Nanobody variants against a DUF4251 domain-containing protein

A glycine lay in one of the strands of the binding site on the target, a DUF4251 domain-containing protein from Alistipes indistinctus. Having no side chain, it left a low spot among its neighbors where a binder could reach the backbone.

The target sequence was: MKKGILSVLMLLAGTVVFAQRPSLPVTSAEFAPGTVRRQARAEERAERNARFIARQDSLVQSRNFQFLPVSVLEVPGGGEQTINNIYYYLAVFPDHIEVHLPTLRGYLNPYVEVLNFDAPRPKDYKASKTQSGWNISFNAADGEGNVYTFGINLFTATGEAIMTMLTPRSTIKYVGSLAANEPLLNTPPSGAR

The starting binder, a nanobody (VHH) of 123 residues, was: QLQLQESGPGLVKPSETLSLTCTVSGGSIDLSSYSYGWIRQPPGKGLEWIGHIYYGRITNYNPSLENRVTISVDTSKNQFSLKLSSVTAADTAVYYCARFDLFTFWDPEAAVRGQGTLVTVSS

The two are predicted to dock like this:
Amino acid sequence: MKKGILSVLMLLAGTVVFAQRPSLPVTSAEFAPGTVRRQARAEERAERNARFIARQDSLVQSRNFQFLPVSVLEVPGGGEQTINNIYYYLAVFPDHIEVHLPTLRGYLNPYVEVLNFDAPRPKDYKASKTQSGWNISFNAADGEGNVYTFGINLFTATGEAIMTMLTPRSTIKYVGSLAANEPLLNTPPSGAR
Amino acid sequence: QLQLQESGPGLVKPSETLSLTCTVSGGSIDLSSYSYGWIRQPPGKGLEWIGHIYYGRITNYNPSLENRVTISVDTSKNQFSLKLSSVTAADTAVYYCARFDLFTFWDPEAAVRGQGTLVTVSS
């Protein structure tokens, strides 16, 4: 009675179970209080947010990006329209501007006209850092006597961009985002647009 | 600090032309970065945008008013102006001159405005 029973229990249970965790798969998150795990996840989100902001900053600083609209309206008082055509854009290249944008005409019966032209590198191009992102402005001429003023307010934390376009006849607001310019192999030649 | 001040007659007869001047102080008129224009508020109603002048002295007017409105700028006097022809009692309002920021142009509450001047259209 007093001889074998205790020996068997001690040999099998205590030693084997404890020894089967030698890899210490434990990270500080597995043993840490919930506060430490929440702090680690918060730091990871902060790092992702910082990389996203840095990417937005890099786009603007490169002077090599495109604005991709998702909505358009005439200001003031126009109705907002969703843009379903993925080929609408304003592209800023180091050496020129490409404009391919839907425009609106009329308050009561709005209709879409496509503004399509290329312009040489604007001499008045300005990009200024703001508290929430960037302000980008320039003028572009269509070569037919019209001058268009563009102002882009980029919110780098979200990637939202609001573009105001002043035309000879109207003011147009676009909501969208900035993206890298696509490879030229996928872009139609200038003037075919 | 930039300031805008309206000046002009407070009383205008029907069918005549309303004429207002805005004097800019504490800064210069800069049409490359800003537009300059006019807003009005009829008694008991909301703000109504009238129009503005911007780069290249290009004008953009509220369509309901465009046949009667002229906005001009005199950079040598640091002033811009409103003329509204053929006025009626419906044109009685508080008139504000304003500077609109290119990046917040779509929000009239973000404009730098003058104190406003009441113009009454009456016989």
């Amino acid at each position: 009675m007093k001889k074998g029973i205790l020996s068997v229990l001690m040999l099998l249970a205590g030693t084997v179970v404890f020894a089967q965790r030698p890899s210490l798969p434990v990270t500080s998150a597995e043993f840490a209080p919930g506060t430490v795990r929440r702090q680690a996840r918060a730091e990871e989100r902060a790092e992702r947010n910082a990389r996203f902001i840095a990417r937005q900053d890099s786009l603007v600083q490169s002077r090599n990006f495109q604005f991709l609209p998702v909505s358009v309206l005439e200001v003031p008082g126009g109705g907002e329209q969703t843009i379903n055509n993925i080929y609408y854009y304003l592209a800023v290249f180091p050496d020129h501007i490409e404009v391919h944008l839907p425009t609106l005409r009329g308050y009561l019966n709005p209709y879409v006209e496509v503004l399509n032209f290329d312009a040489p590198r604007p001499k008045d191009y300005k990009a200024s850092k703001t508290q929430s992102g960037w302000n980008i402005s320039f003028n572009a001429a269509d070569g037919e006597g019209n001058v268009y003023t563009f102002g882009i307010n980029l919110f780098t934390a979200t990637g939202e961009a609001i573009m105001t376009m002043l035309t000879p006849r109207s003011t147009i607001k676009y909501v969208g985002s900035l993206a890298a310019n696509e490879p030229l192999l996928n872009t139609p030649p200038s003037g075919a647009r | 600090q930039l300031q805008l001040q309206e000046s002009g007659p407070g009383l205008v007869k029907p069918s005549e032309t309303l004429s207002l001047t805005c004097t800019v102080s504490g800064g210069s008129i800069d049409l490359s970065s800003y537009s300059y224009g006019w807003i009005r508020q009829p008694p008991g109603k909301g703000l109504e945008w009238i129009g503005h002048i911007y780069y290249g002295r290009i004008t953009n007017y509220n369509p309901s008013l465009e046949n009667r409105v002229t906005i001009s700028v005199d950079t040598s006097k640091n002033q811009f102006s409103l003329k509204l022809s053929s006025v009626t009692a419906a044109d009685t309002a508080v008139y504000y001159c304003a500077r609109f920021d290119l990046f917040t142009f779509w929000d009239p509450e973000a404009a730098v405005r003058g104190q406003g001047t009441l113009v009454t259209v009456s016989s």

All structures were predicted, and each outcome came from comparing computed interfaces, with nothing measured. Residues were numbered sequentially along each chain, without an antibody scheme, and every change was made in the binder.

At the start, Leu102 and Phe103 of the binder's CDR3 loop met over that glycine, target Gly151, while Phe105 and Trp106 of the same loop covered nearby strand residues. From CDR2, Tyr54, Tyr55, Ile58 and Asn60 reached target Val147 and the stretch from Leu166 to Thr171. Framework residues Trp49 and Pro63 touched target Pro76 and Tyr107, respectively.

With tyrosine 54 changed to leucine, the first candidate likely ranked below the starting design as a binder. This CDR2 tyrosine had rested against target Leu166 and hydrogen bonded to the backbone of Thr167. The candidate could not be placed reliably on the target. Leucine is hydrophobic but has neither ring nor hydroxyl, so the loss of either may have mattered.

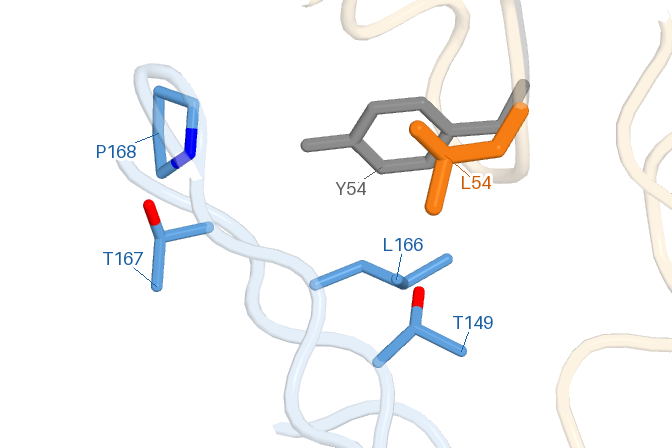
Tyrosine 54 to leucine is overlaid on the earlier pose, with the old side chain gray, the new one orange, and target Thr149, Leu166, Thr167 and Pro168 blue. Only one of the repeated predictions is pictured each time, with dashes for its possible hydrogen bonds; the discussion ignores those that don't recur across predictions.

The next candidate paired tyrosine 54 to leucine with tyrosine 55 to phenylalanine, and was classed as reducing predicted affinity. Binder Tyr55 had leaned on target Val147, while Tyr54 held Leu166 and Thr167. Both CDR2 hydroxyls were now gone, and no dependable binding arrangement emerged. The leucine had been unfavorable alone, so the share due to phenylalanine was unclear.

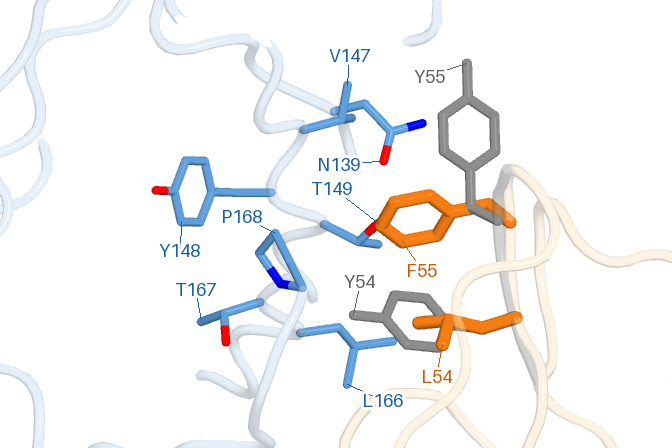
Tyrosine 54 to leucine and tyrosine 55 to phenylalanine are overlaid on the earlier pose near target Val147, Leu166 and Thr167.

For histidine 52 to threonine with phenylalanine 103 to threonine, the computed effect on binding was unfavorable. His52 in CDR2 had only grazed target Thr171, whereas Phe103 in CDR3 had spread over target Asn135, Ile136, Ser137, Gly151 and Ile152. The candidate's position was uncertain. A small polar threonine probably could not cover what the ring had, although the changes were not separated.

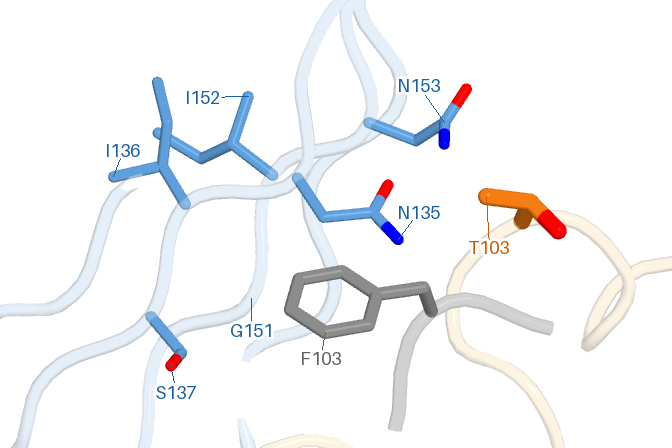
Phenylalanine 103 to threonine is shown with target Asn135, Ser137, Gly151 and Ile152.

Given tyrosine 55 to leucine and leucine 102 to serine, the candidate was expected to fall short of the best design so far. Binder Tyr55 had touched target Val147, and Leu102 had nestled among target Thr149, Gly151, Thr164 and Leu166, with a backbone hydrogen bond to Thr164. No trustworthy complex was obtained. Serine could in principle keep that bond but would fill less of the hollow, and either change may have contributed.

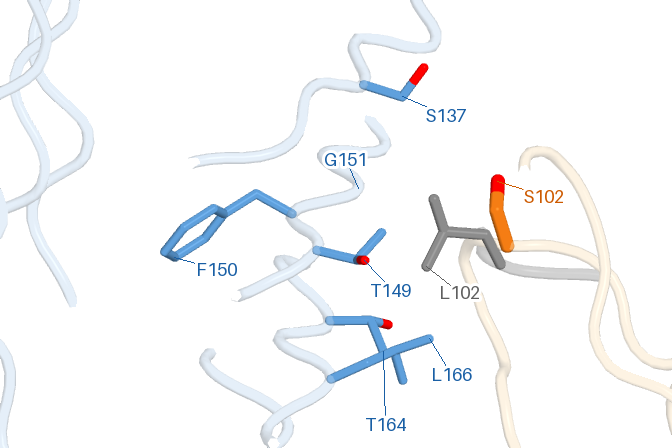
Leucine 102 to serine is overlaid on the earlier pose among target Thr149, Gly151, Thr164 and Leu166.

When phenylalanine 103 was changed to isoleucine, the modelled complex was weaker. The ring had covered the target strands carrying Asn135 and Gly151, and without it the binder had no well-defined placement. Isoleucine is also hydrophobic, which suggested that shape mattered: a flat ring can lie over a glycine more closely than a branched side chain can.

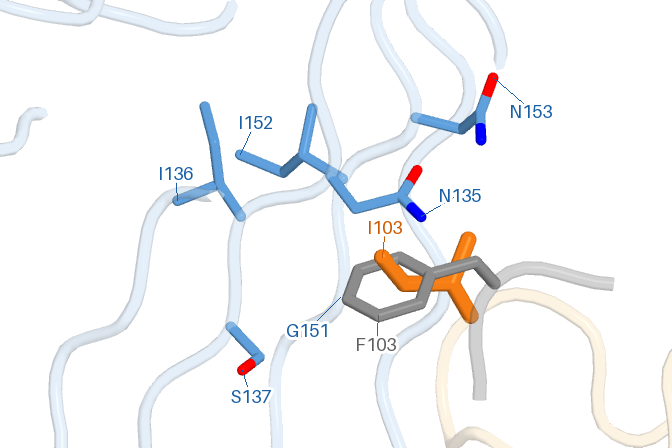
Phenylalanine 103 to isoleucine is shown beside target Asn135, Ile136, Gly151 and Ile152.

With tyrosine 55 changed to phenylalanine alone, the candidate likely ranked below the best design so far. Only a hydroxyl was removed, yet the binding geometry became uncertain. Binder Tyr55 had touched target Val147 without a hydrogen bond to the target, so its contacts did not explain the result.

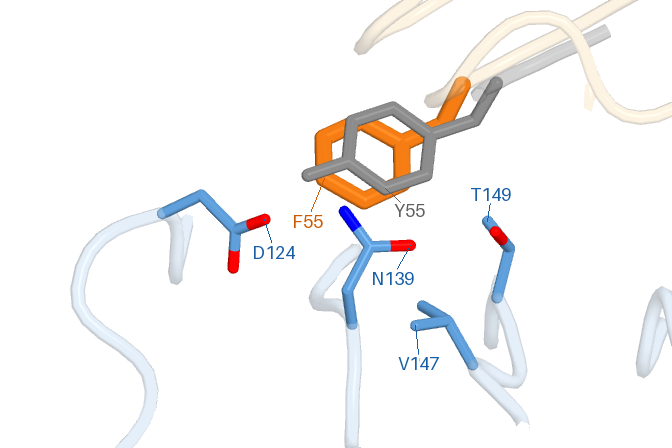
Tyrosine 55 to phenylalanine is shown with target Asp124, Asn139, Val147 and Thr149.

The change of isoleucine 58 to tryptophan was classed as roughly neutral for predicted affinity. Both side chains at this CDR2 position lay against Pro168 in a target loop. The larger ring found no additional partner, suggesting spare room with little to gain from filling it. The starting sequence remained the best design so far.

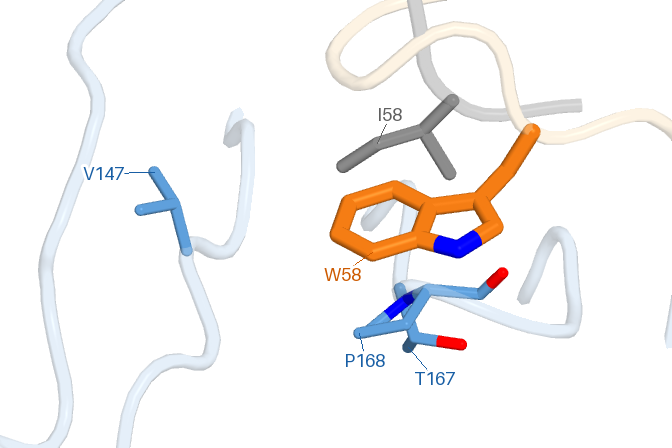
Isoleucine 58 to tryptophan is shown near target Val147, Thr167 and Pro168.

For proline 108 to leucine, the computed effect on binding was strongly favorable. The CDR3 proline had made no lasting contact, whereas leucine reached target Pro76. Elsewhere, binder Asn60 gained a hydrogen bond to the backbone of target Thr171, and target Arg105 gained a hydrogen bond with the backbone of binder Tyr61 and a contact with binder Pro63. The benefit may have come from the new hydrophobic contact, from freeing the loop of proline's backbone constraint, or both. This candidate became the best design so far.

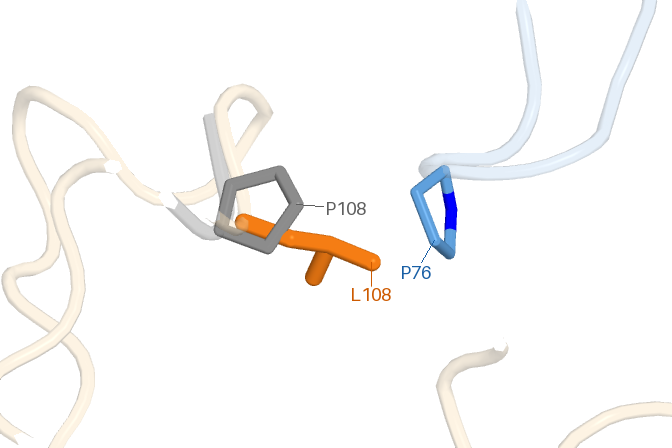
Proline 108 to leucine is shown next to target Pro76.

Given tyrosine 54 to histidine and leucine 102 to serine, the next candidate was expected to fall far short of its Leu108 parent. Both original side chains had touched target Leu166, and the tyrosine had also bonded to the backbone of Thr167. The binder could no longer be positioned with confidence. Smaller, more polar replacements plausibly left that hydrophobic surface poorly covered, though neither could be singled out.

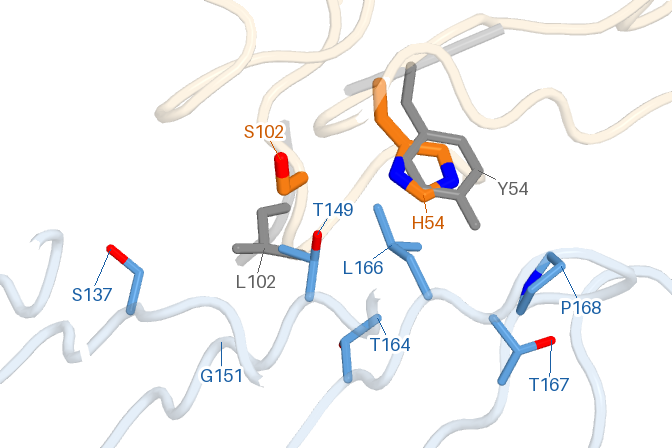
Leucine 102 to serine and tyrosine 54 to histidine are shown around target Gly151, Thr164, Leu166 and Thr167.

When histidine 52 to serine and leucine 102 to lysine were introduced, the modelled complex was much weaker. In the best design so far, binder His52 hydrogen bonded to target Thr171, and Leu102 still occupied the hollow by target Gly151 and Leu166. The candidate's own contacts could not be read reliably. Burying lysine's charge there would probably be costly, and serine may have been too short to replace the histidine's bond.

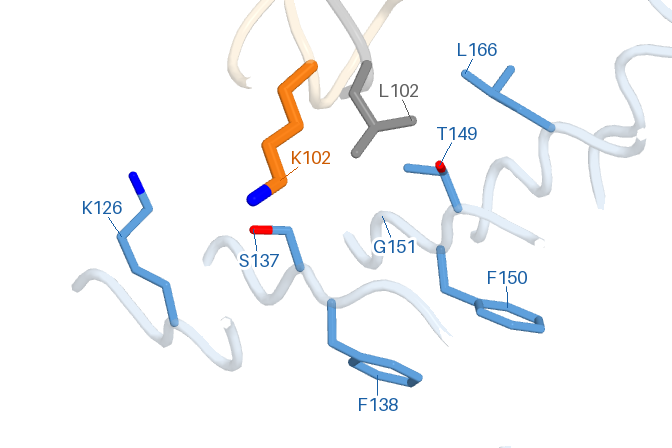
Leucine 102 to lysine is overlaid on the earlier pose near target Lys126, Thr149, Gly151 and Leu166.

With phenylalanine 103 changed to asparagine, the candidate likely ranked far below the best design so far. A small amide replaced the ring over target Gly151 and Ile152, and no convincing placement remained. Although target Asn135 and Ser137 are polar, this patch seemed to reward broad, flat coverage more than a possible hydrogen bonding partner.

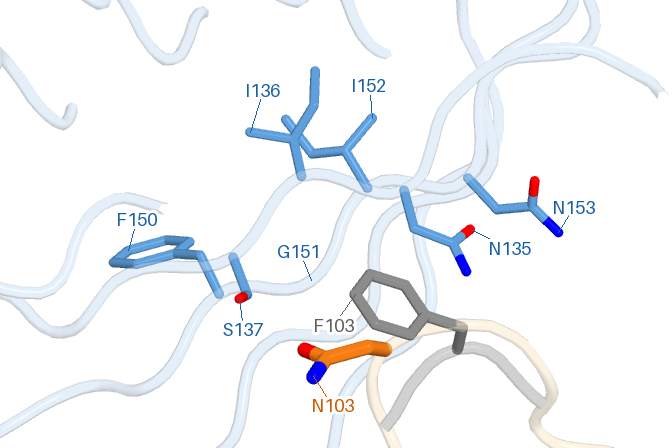
Phenylalanine 103 to asparagine is overlaid on the earlier pose by target Asn135, Ser137, Gly151 and Asn153.

The candidate combining tyrosine 61 to tryptophan with phenylalanine 105 to threonine was classed as enhancing predicted affinity. In CDR2, Tyr61 had bonded through its backbone to target Arg105, whereas tryptophan lay against target Pro76 and Ser170 and hydrogen bonded to Thr171. In CDR3, Phe105 had touched target Val75 and Thr171, and threonine now met Leu166 and Thr171.

The binder also shifted on the target. Its Tyr54 gained contact with target Thr149, and its Arg57 reached target Val147 and bonded to Asn139. Binder His52 and Tyr54 lost their hydrogen bonds to target Thr171 and Thr167, and binder Ile58 left target Pro168. Tryptophan's broad ring and NH donor plausibly suited its partly polar surroundings, but the gain belonged to the pair. Both changes were carried forward with Leu108.

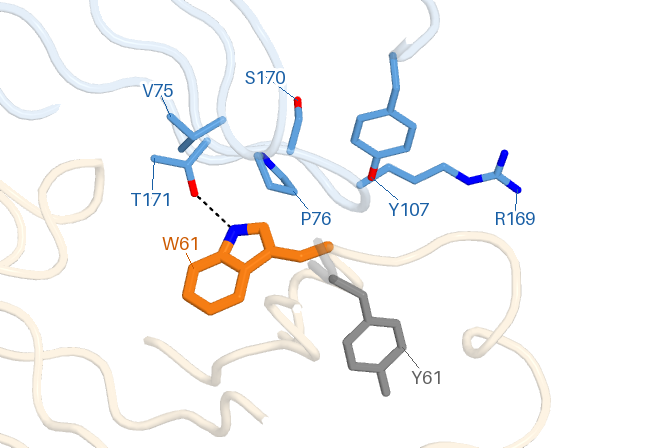
Tyrosine 61 to tryptophan is shown with target Val75, Pro76, Ser170 and Thr171.

For arginine 57 to leucine, the computed effect on binding was unfavorable. In the shifted arrangement, this CDR2 arginine lay along target Val147 and hydrogen bonded to Asn139 and Thr149. Leucine kept the valine contact but lost the bonds, which pointed to arginine's polar tip as the useful difference.

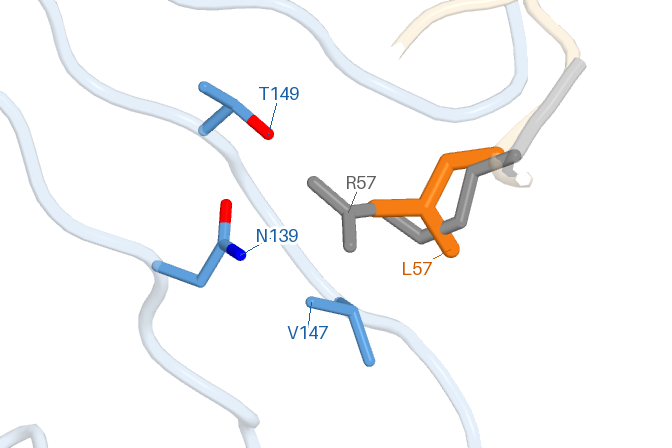
Arginine 57 to leucine is shown beside target Asn139, Val147 and Thr149.

Given phenylalanine 103 to arginine, the candidate was expected to bind far less well than the best design so far. The ring had by now covered target Asn135, Ile136, Gly151, Ile152 and Asn153, and the residue's backbone bonded to Thr164. With arginine, the complex was poorly defined. A flexible, charged side chain was probably ill suited to lying so close against the strands.

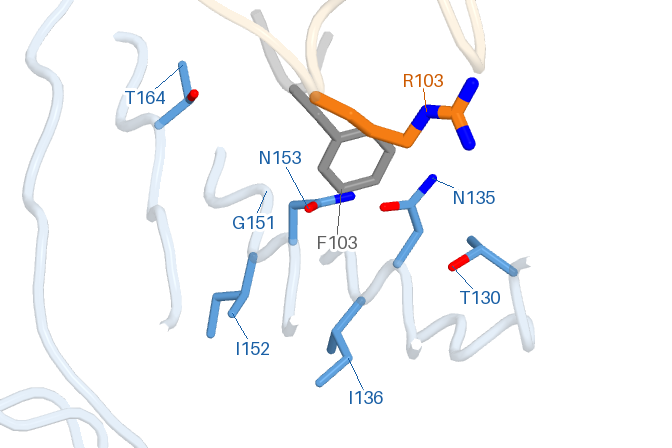
Phenylalanine 103 to arginine is overlaid on the earlier pose near target Asn135, Gly151, Asn153 and Thr164.

When tryptophan 106 was changed to phenylalanine, the modelled complex was weaker. This CDR3 tryptophan had contacted target Val75, Ile162, Thr164 and Lys173, and hydrogen bonded to Thr164. Phenylalanine sat against target Thr164, Leu166 and Thr171 instead, with no hydrogen bond. The smaller ring apparently could not replace the reach and bonding of the indole.

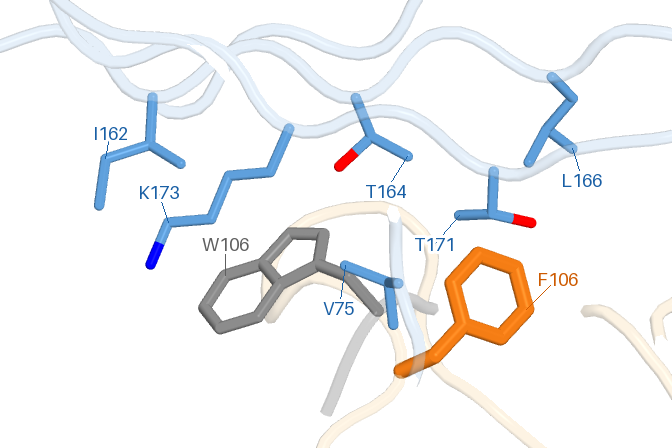
Tryptophan 106 to phenylalanine is shown among target Val75, Ile162, Thr164 and Lys173.

With tyrosine 54 changed to leucine and arginine 57 to glycine, the candidate likely ranked far below the best design so far. The tyrosine had covered target Thr149 and Leu166, and the arginine had engaged target Asn139, Val147 and Thr149. No reliable placement was found. Each position had been sensitive alone, so the pair probably removed much of CDR2's hold on these strands.

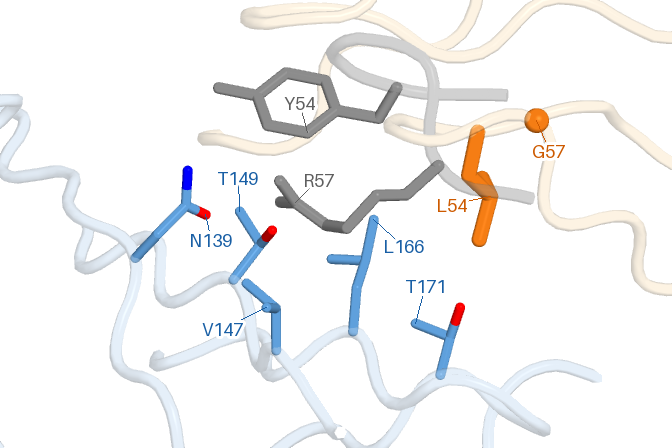
Tyrosine 54 to leucine and arginine 57 to glycine are shown with target Asn139, Val147, Thr149 and Leu166.

The candidate carrying tyrosine 54 to serine and tryptophan 106 to tyrosine was classed as greatly reducing predicted affinity. Its orientation on the target was unresolved. Serine presumably left target Thr149 and Leu166 less covered, while tyrosine may not have spanned target Val75, Ile162 and Lys173 as tryptophan had. Their separate costs were unknown.

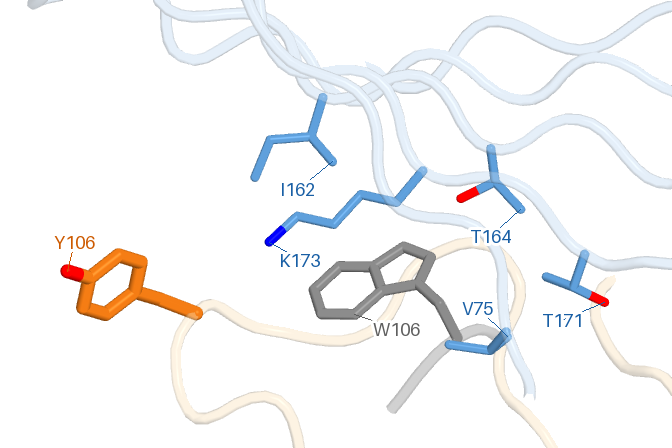
Tryptophan 106 to tyrosine is overlaid on the earlier pose by target Val75, Ile162, Thr164 and Lys173.

For asparagine 60 to aspartate with threonine 105 to leucine, the computed effect on binding was strongly unfavorable. In CDR2, aspartate kept the backbone hydrogen bond to target Pro168, and in CDR3, leucine kept target Leu166 but lost Thr171. Binder Glu66 lost its salt bridge to target Arg169. Binder Phe103 and Trp106 lost their hydrogen bonds to target Thr164, although the backbone of binder Leu102 gained one. The added charge or the altered side chain shape may have disturbed the wider interface, but neither was tested alone.

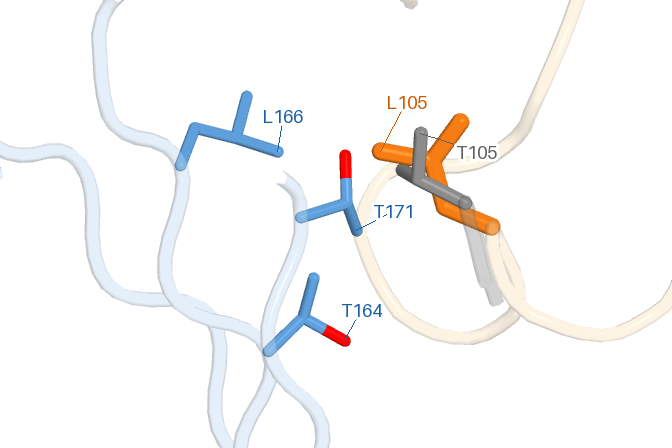
Threonine 105 to leucine is shown with target Thr164, Leu166 and Thr171.

The best design overall carried proline 108 to leucine, tyrosine 61 to tryptophan and phenylalanine 105 to threonine. It ranked far above the start in predicted binding, and its interface was modelled with confidence.

Its sequence was: QLQLQESGPGLVKPSETLSLTCTVSGGSIDLSSYSYGWIRQPPGKGLEWIGHIYYGRITNWNPSLENRVTISVDTSKNQFSLKLSSVTAADTAVYYCARFDLFTTWDLEAAVRGQGTLVTVSS

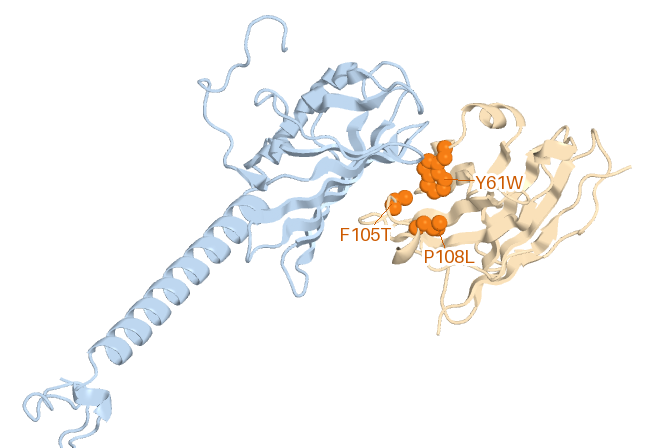
The whole final complex is shown with the target pale blue, the binder pale orange, and the side chains that differ from the start as orange spheres.

Against this target, the predictions favored a CDR3 that covered the strands closely. That meant a flat phenylalanine at binder position 103 over target Gly151, and a tryptophan at 106 spanning target Val75 and Ile162 while bonding to Thr164. Leucine was much preferred to proline at binder position 108, beside target Pro76. A hydrophobic leucine at 102 also appeared important, though it was only replaced alongside other changes.

In CDR2, the predictions favored tyrosines at 54 and 55, and an arginine at 57 able to bond to target Asn139 and Thr149. Binder Trp61 and CDR3 Thr105 were favored as a pair, while extra bulk at 58 made little difference. The changes to avoid, by these predictions, were branched, polar or charged replacements for binder Phe103, polar or charged residues at 102, smaller side chains at 54, 55, 57 or 106, and aspartate at 60 combined with leucine at 105.